# Side-chain replacements in a nanobody directed at a Rhodoblastus histidine phosphatase family protein

The target was a histidine phosphatase family protein from Rhodoblastus.

Target sequence: MSRQLLLLRHAKSSWDEPDLSDHERPLAKRGRKAGALLREFFRAEAIRPDLVLVSSAKRALETLDALNPWASPPPVEILPALYHAAPETILETIRAAPGSARILLVIAHNPGLHDFALRLSGASNAAPARRMAEAYPTGALAQFELDRPWAELELNGGKLTRFVTPKELSAMERAP

Starting nanobody, numbered sequentially rather than by an antibody scheme: EVQLVESGGGLVQAGGSLRLSCVASGIILSDHDMAWYRQPPGNERDWVATIVGDNTDYADSVKGRFTVSRDNAKNTLYLQMNSLEPEDTATYYCWDDDTNIWGQGTLVTVSS

Co-folded model of the target and the binder:
């Protein structure tokens, strides 16, 4: 049975309160707008995560919040280990996901998320892989198909099926 | 092409100071979100500091001792490291968030 892995970089954070720590820094208004674009994308493509693994950073939690409402709200695991996590830590966290989860959403940070996504995709010249290699901006989403259980996930073991950014989603909404 | 080149690393006694430089080419550094990371021997890369426009943030382990700054005329990012401890021993990297480009790193060794 195939599994889907969704790697979402948190949306743009706000610097309106410069005295906040990095961990407590919230989303900017345009970060919330990016979340709304992603919510519409999830609905239009019928993407329904059945588990969310999210960094404890406020900007990551608010990115998740901006995806509400869900038709069927997924369970959420808030994981401090995903805060500024290295790609190896992201891999280990995914490997620990319950085998019953089929569509996993991970919300985390660069560079670790970007580097993990590149390593998971491996060598590919397909257009989504080339775009992902160029940049992984705030609010970007990579979607992978996997053929193995989470515990057996290996680098170079994912098929990147989509890579979308808020800028691209905004342009699609304006298309006739 | 985008390049980031770190320099300024070396051997320093505990309690000492170093200033690291990261010279950028192929980008206007002030237009990008930039960060410093470090990789202690045998360990993963750890976040040290971030600069976004005029705003800066620091990891708890370095706050009050390290300062990130930039010189826009020289297209250079700096990391001033004071009150160095042996636990600060690492290879230090600058990173451009917008392009996901890293420098090659500069080694800092803090002896007790």
């Amino acid at each position: 049975m195939s599994r889907q892995l969704l790697l979402l970089r948190h949306a743009k954070s706000s610097w309106d309160e410069p005295d906040l720590s990095d961990h407590e820094r919230p989303l900017a208004k345009r970060g919330r707008k990016a979340g709304a674009l992603l919510r519409e994308f999830f609905r239009a493509e019928a993407i329904r995560p059945d588990l969310v693994l999210v960094s404890s950073a406020k900007r990551a939690l608010e990115t998740l919040d901006a995806l509400n409402p869900w038709a069927s709200p997924p369970p959420v695991e808030i994981l401090p280990a995903l805060y500024h996590a290295a790609p190896e830590t992201i891999l280990e966290t995914i490997r620990a996901a319950p085998g019953s989860a089929r569509i996993l959403l991970v919300i985390a940070h660069n560079p670790g998320l970007h580097d993990f996504a590149l390593r998971l995709s491996g060598a590919s010249n397909a257009a989504p892989a080339r775009r992902m290699a160029e940049a992984y901006p705030t609010g970007a989403l990579a979607q992978f198909e996997l053929d193995r259980p989470w515990a057996e996930l290996e680098l170079n073991g994912g098929k990147l099926t989509r890579f979308v950014t808020p800028k691209e989603l905004s342009a699609m909404e304006r298309a006739p | 092409e985008v390049q980031l080149v770190e320099s300024g690393g070396g051997l320093v006694q505990a309690g000492g100071s170093l200033r690291l430089s990261c010279v950028a080419s192929g980008i206007i550094l002030s237009d990008h979100d930039m960060a410093w990371y470090r990789q202690p021997p045998g360990n993963e890369r750890d976040w040290v500091a971030t600069i976004v426009g005029d705003n800066t943030d620091y990891a708890d382990s370095v706050k009050g001792r390290f300062t990130v700054s930039r010189d826009n005329a020289k297209n250079t990012l700096y990391l001033q490291m004071n009150s160095l401890e042996p636990e600060d021993t690492a290879t230090y990297y600058c990173w451009d968030d917008d392009t996901n480009i890293w420098g090659q790193g500069t080694l800092v060794t803090v002896s007790s």

Binding was never measured, and all structures and outcomes described here were computed predictions.

## Step 1: Asn55 to Ser and Asn100 to Ser

In the starting binder, the first reference, Asn55 of CDR2 lay against target Trp15, and Asn100 of CDR3 hydrogen-bonded to target His114 and Asp115. With serine at both positions, the binder's hold was predicted to loosen greatly, and the reference stood. The variant could not be placed reliably on the target. Serine may have been too short to preserve these contacts.

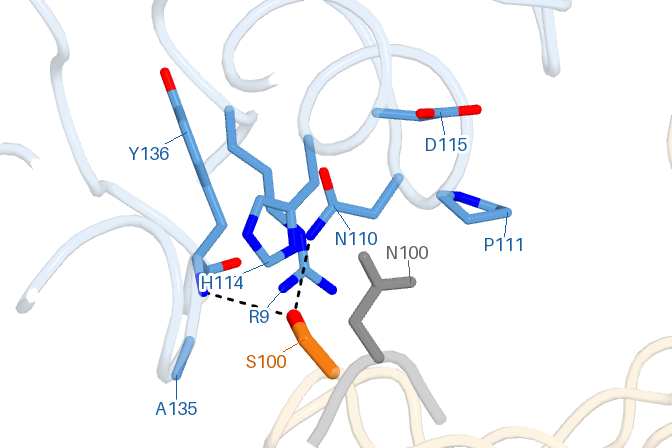
Binder Asn100 to Ser, with the old side chain gray, the new one orange, and target residues, including His114 and Asp115, blue. The close-ups each come from a single predicted structure, whose polar contacts are dashed; the text counts only contacts that most of the models share.

## Step 2: Val52 to His and Asn55 to Lys

Both replacements fell in CDR2, where Val52 and Asn55 touched target Trp15. Against the reference, the pair raised predicted affinity and was carried forward. His52 and Lys55 kept the tryptophan contact, and Lys55 added a hydrogen bond to its backbone. Binder Thr50 also met Trp15, while binder Asp57 bonded to the backbone of target Asp22. Fuller enclosure of the tryptophan plausibly explained the gain.

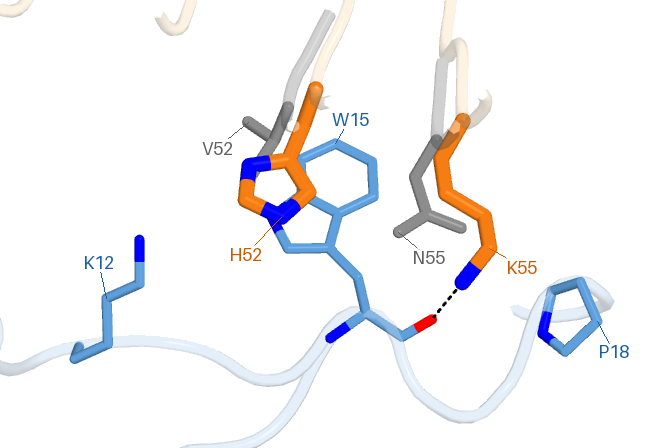
Binder Val52 to His and Asn55 to Lys beside target Lys12, Trp15 and Pro18.

## Step 3: Asp97 to Leu and Asn100 to Ser

In CDR3, Asp97 formed a salt bridge with target Arg9, and Asn100 bonded to target His114 and Asp115. The prediction for leucine and serine here was that binding fell sharply, and neither was kept. No dependable complex emerged. Leucine cannot pair with the charge of arginine, although the serine could also have been responsible.

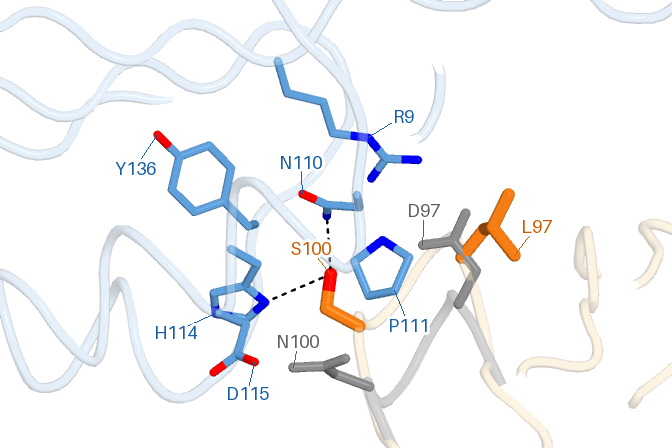
Binder Asp97 to Leu and Asn100 to Ser near target Arg9, His114 and Asp115.

## Step 4: Asp57 to Pro and Asn100 to Ile

Asp57 of CDR2 touched target Ser21 and Asp22, bonding to the latter's backbone despite their like charges. Binder Asn100 engaged target His114 and Asp115. The double replacement greatly reduced modelled affinity and was discarded. Pro57 met target Trp15 and Asp22, and Ile100 met target His114 and Glu134, but neither formed hydrogen bonds, and binder Thr50 left the tryptophan. Lost polar bonds or proline's constrained backbone could have accounted for the decline.

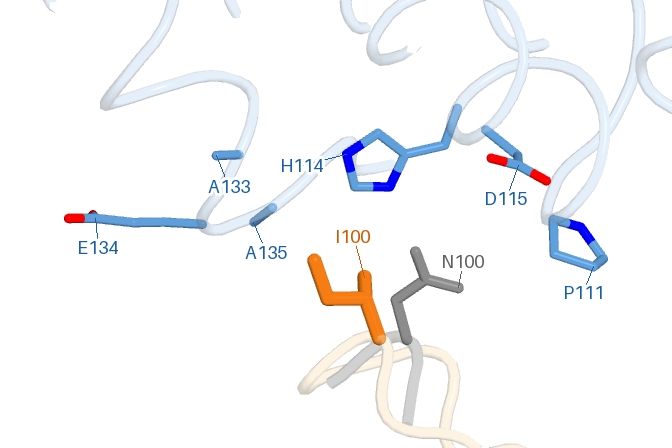
Binder Asn100 to Ile near target His114, Asp115 and Glu134.

## Step 5: Asp33 to Ser and His52 to Gly

Asp33 of CDR1 made a salt bridge with target Lys12, and binder His52 rested on target Trp15. With serine and glycine in their places, the binder's hold was expected to loosen severely, so the reference remained. The binding geometry was uncertain. A charge pair and a packing surface had been removed together, and their effects could not be separated.

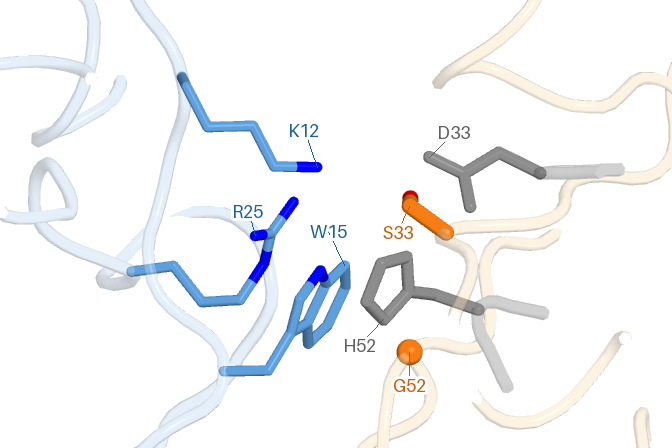
Binder Asp33 to Ser and His52 to Gly with target Lys12, Trp15 and Arg25.

## Step 6: Gly53 to Arg and Asp57 to Asn

Gly53 of CDR2 had no consistent target contact, whereas binder Asp57 sat close to the similarly charged target Asp22. Relative to the reference, the replacements raised computed affinity, and both were adopted. Arg53 found no stable partner, and Asn57 lay against target Trp15 and Asp22. Relief of charge repulsion without added bulk was a likely cause, though an indirect contribution from Arg53 remained possible.

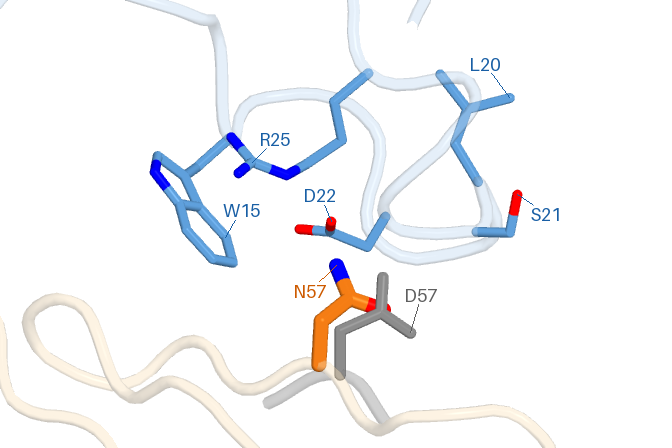
Binder Asp57 to Asn among target Trp15, Ser21, Asp22 and Arg25.

## Step 7: Trp95 to Tyr and Asn100 to Leu

Trp95 of CDR3 covered target Asn110 and Pro111, near the bonds from binder Asn100 to target His114 and Asp115. The forecast for tyrosine and leucine was much weaker binding, and the pair was dropped. Tyr95 reached only target Pro111, while Leu100 touched target His114 and Ala135 without hydrogen bonding. Both the smaller ring and the missing amide may have mattered.

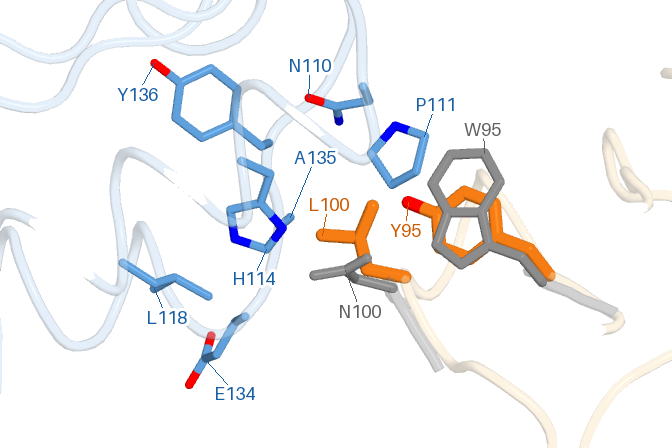
Binder Trp95 to Tyr and Asn100 to Leu near target Asn110, Pro111, His114 and Ala135.

## Step 8: Asp98 to Met and Asn100 to Phe

Asp98 of CDR3 made no lasting contact, while binder Asn100 still bonded to target His114 and Asp115. These replacements reduced predicted affinity and were not retained. Met98 stayed unengaged, and Phe100 spread across target His114, Glu134, Ala135 and Tyr136. The broader contact apparently failed to repay the lost hydrogen bonds, although removing the charge at position 98 might also have contributed.

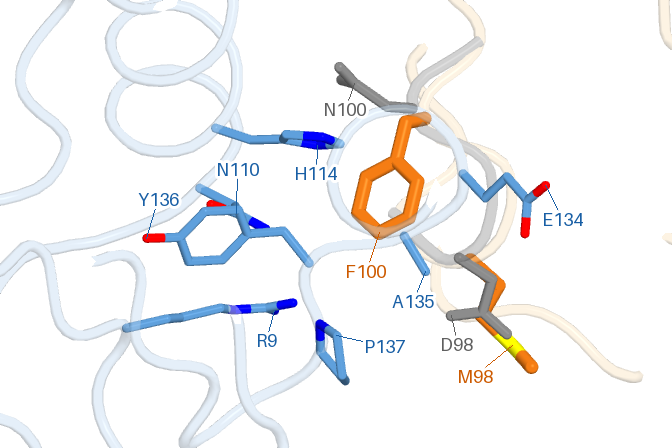
Binder Asp98 to Met and Asn100 to Phe with target His114, Glu134, Ala135 and Tyr136.

## Step 9: Asn57 to Asp and Asp97 to Gly

Binder Asn57 touched target Trp15 and Asp22, and binder Asp97 paired with target Arg9. Once both replacements were present, the modelled hold loosened greatly, leaving the reference unchanged. No trustworthy arrangement of the complex was obtained. Earlier designs had docked with Asp57, which made loss of the Asp97 salt bridge the likelier main cause.

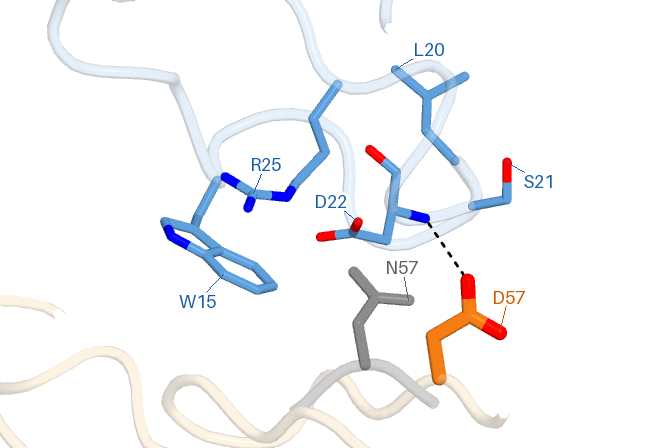
Binder Asn57 to Asp beside target Trp15, Asp22 and Arg25.

## Step 10: Lys55 to Leu and Asn100 to Gln

Binder Lys55 lay along target Trp15 and bonded to its backbone, while binder Asn100 linked target His114 and Asp115. With the reference as baseline, leucine and glutamine lowered predicted affinity and were set aside. Leu55 kept the packing but lost the bond. Gln100 bonded to target His114 and Asn110, giving up Asp115, and binder Asn57 gained a bond to target Arg25. The new hydrogen bonds seemed not to compensate for those lost.

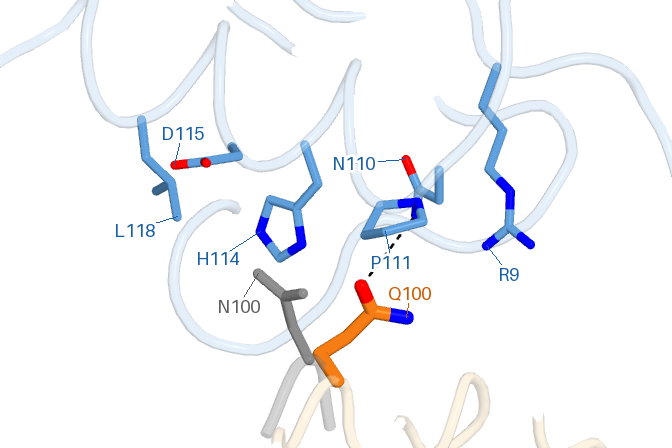
Binder Asn100 to Gln near target Asn110, His114 and Asp115.

## Step 11: His52 to Val and Lys55 to Asn

These replacements restored two starting residues where binder His52 and Lys55 contacted target Trp15. The computed verdict was that binding went down, and the reference was retained. Val52 and Asn55 still touched the tryptophan, but the backbone hydrogen bond was gone. This mirrored step 2 and suggested that the bond was useful, without isolating either position.

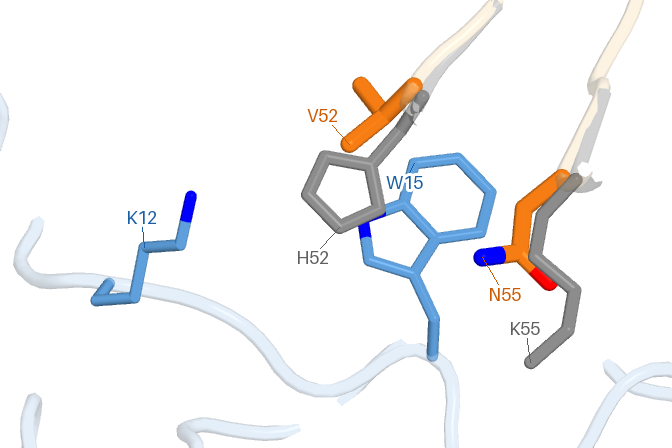
Binder His52 to Val and Lys55 to Asn with target Lys12 and Trp15.

## Step 12: Thr56 to Gly and Asn100 to Asp

Thr56 of CDR2 only grazed target Trp15, whereas binder Asn100 bonded to target His114 and Asp115. The paired replacement sharply reduced expected affinity and was rejected. The variant's position on the target was unresolved. Aspartate would have brought a negative charge close to target Asp115, and glycine may have made CDR2 more mobile.

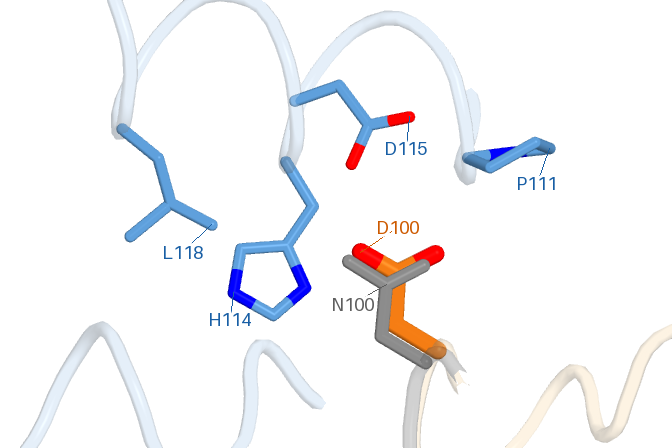
Binder Asn100 to Asp, superimposed on the reference pose, near target His114 and Asp115.

## Step 13: His52 to Ile and Asn57 to Phe

Binder His52 and Asn57 both touched target Trp15, and Asn57 also met target Asp22. With isoleucine and phenylalanine present, the hold was predicted to loosen considerably, and neither was adopted. Ile52 stayed on the tryptophan, joined by binder Arg53, while Phe57 lay against target Asp22 and Arg25. Binder Thr50 lost its tryptophan contact, and binder Lys55 its backbone bond. The bulky ring may have displaced the loop.

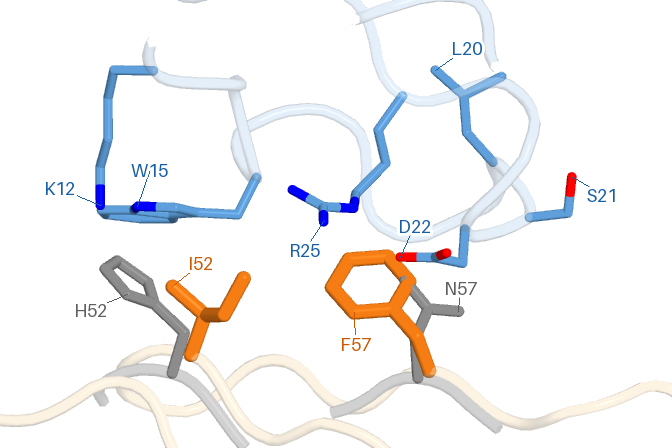
Binder His52 to Ile and Asn57 to Phe among target Trp15, Asp22 and Arg25.

## Step 14: Asp97 to Glu and Asn100 to Lys

Binder Asp97 and Asn100 supplied the polar links to target Arg9, His114 and Asp115. Compared with the reference, glutamate and lysine lowered modelled affinity by a wide margin and were abandoned. Their contacts could not be assigned reliably. Glutamate preserved the charge, so its extra length, the long cationic lysine, or both may have disturbed the fit.

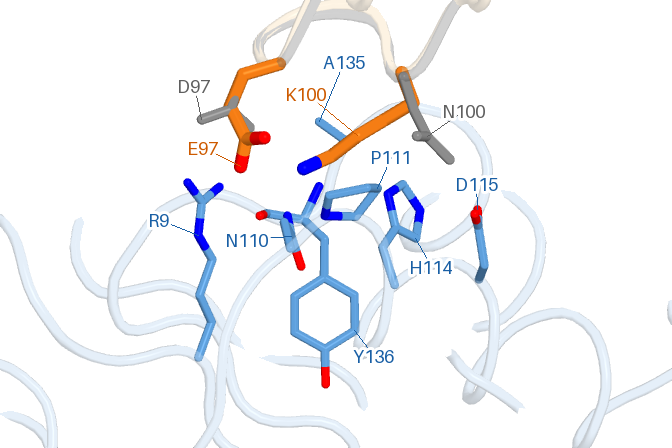
Binder Asp97 to Glu and Asn100 to Lys, overlaid on the reference pose, with target Arg9, His114 and Asp115.

## Step 15: Lys55 to Tyr and Asn57 to Gly

Binder Lys55 packed against target Trp15 and bonded to its backbone, while binder Asn57 touched target Trp15 and Asp22. The prediction for tyrosine and glycine was that binding went up, and this variant became the reference. Tyr55 contacted target Trp15, Pro18 and Arg25 and hydrogen-bonded to the backbone of target Leu20 and Asp22. Gly57 made no persistent contact. A ring bearing a hydroxyl appeared to suit this target loop, and glycine may have made room for it.

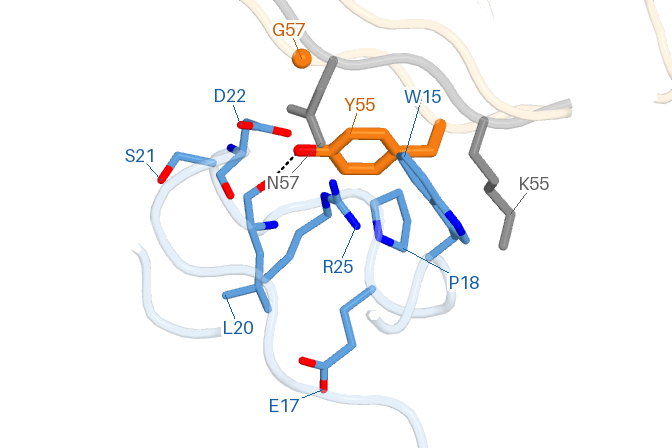
Binder Lys55 to Tyr and Asn57 to Gly with target Trp15, Pro18, Leu20, Asp22 and Arg25.

## Step 16: Asp33 to Tyr and Tyr55 to Lys

Binder Asp33 now only brushed target Lys12 and Trp15, while binder Tyr55 engaged the target loop from Trp15 to Arg25. The two replacements greatly reduced predicted affinity and were not kept. Tyr33 and Lys55 both touched target Trp15, and binder His52 gained a hydrogen bond to it, but binder Thr50 lost contact. Losing the wider network of Tyr55 probably contributed, although crowding by Tyr33 could not be excluded.

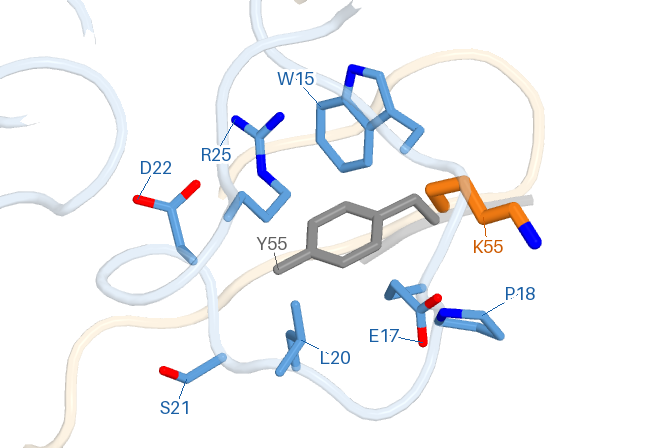
Binder Tyr55 to Lys beside target Trp15, Pro18, Leu20, Asp22 and Arg25.

## The resulting design and the target's preferences

The best design came from step 15 and was predicted to bind far better than the start. It carried Val52 to His, Gly53 to Arg, Asn55 to Tyr and Asp57 to Gly, all in CDR2.

Final sequence: EVQLVESGGGLVQAGGSLRLSCVASGIILSDHDMAWYRQPPGNERDWVATIHRDYTGYADSVKGRFTVSRDNAKNTLYLQMNSLEPEDTATYYCWDDDTNIWGQGTLVTVSS

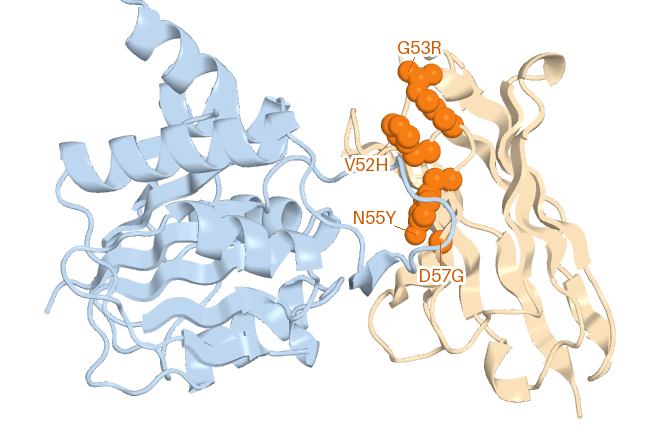
The final complex, with the target pale blue, the binder pale orange and side chains differing from the start as orange spheres.

Because replacements always came in pairs, preferences at single positions remained inferences. Around target Trp15, the predictions favored packing from binder Thr50 and His52, with a tyrosine at 55 that could also bond to the target backbone. At binder position 57 they favored a small, neutral residue, whereas aspartate, proline and phenylalanine each belonged to poorer designs.

The binder's framework supplied contacts that were never varied: Tyr37 and Trp102 on target Pro111, Trp47 on target Asp22 and His84, and Glu44 bonded to target Thr89, albeit near the like charge of target Glu88.

In CDR3, the predictions favored the original chemistry: a large aromatic Trp95 over target Asn110 and Pro111, a short acidic Asp97 facing target Arg9, and a compact neutral amide, Asn100, at target His114. Every variant that altered one of these fared worse, which argued against trading their fitted contacts for hydrophobic bulk, a different length or a different charge.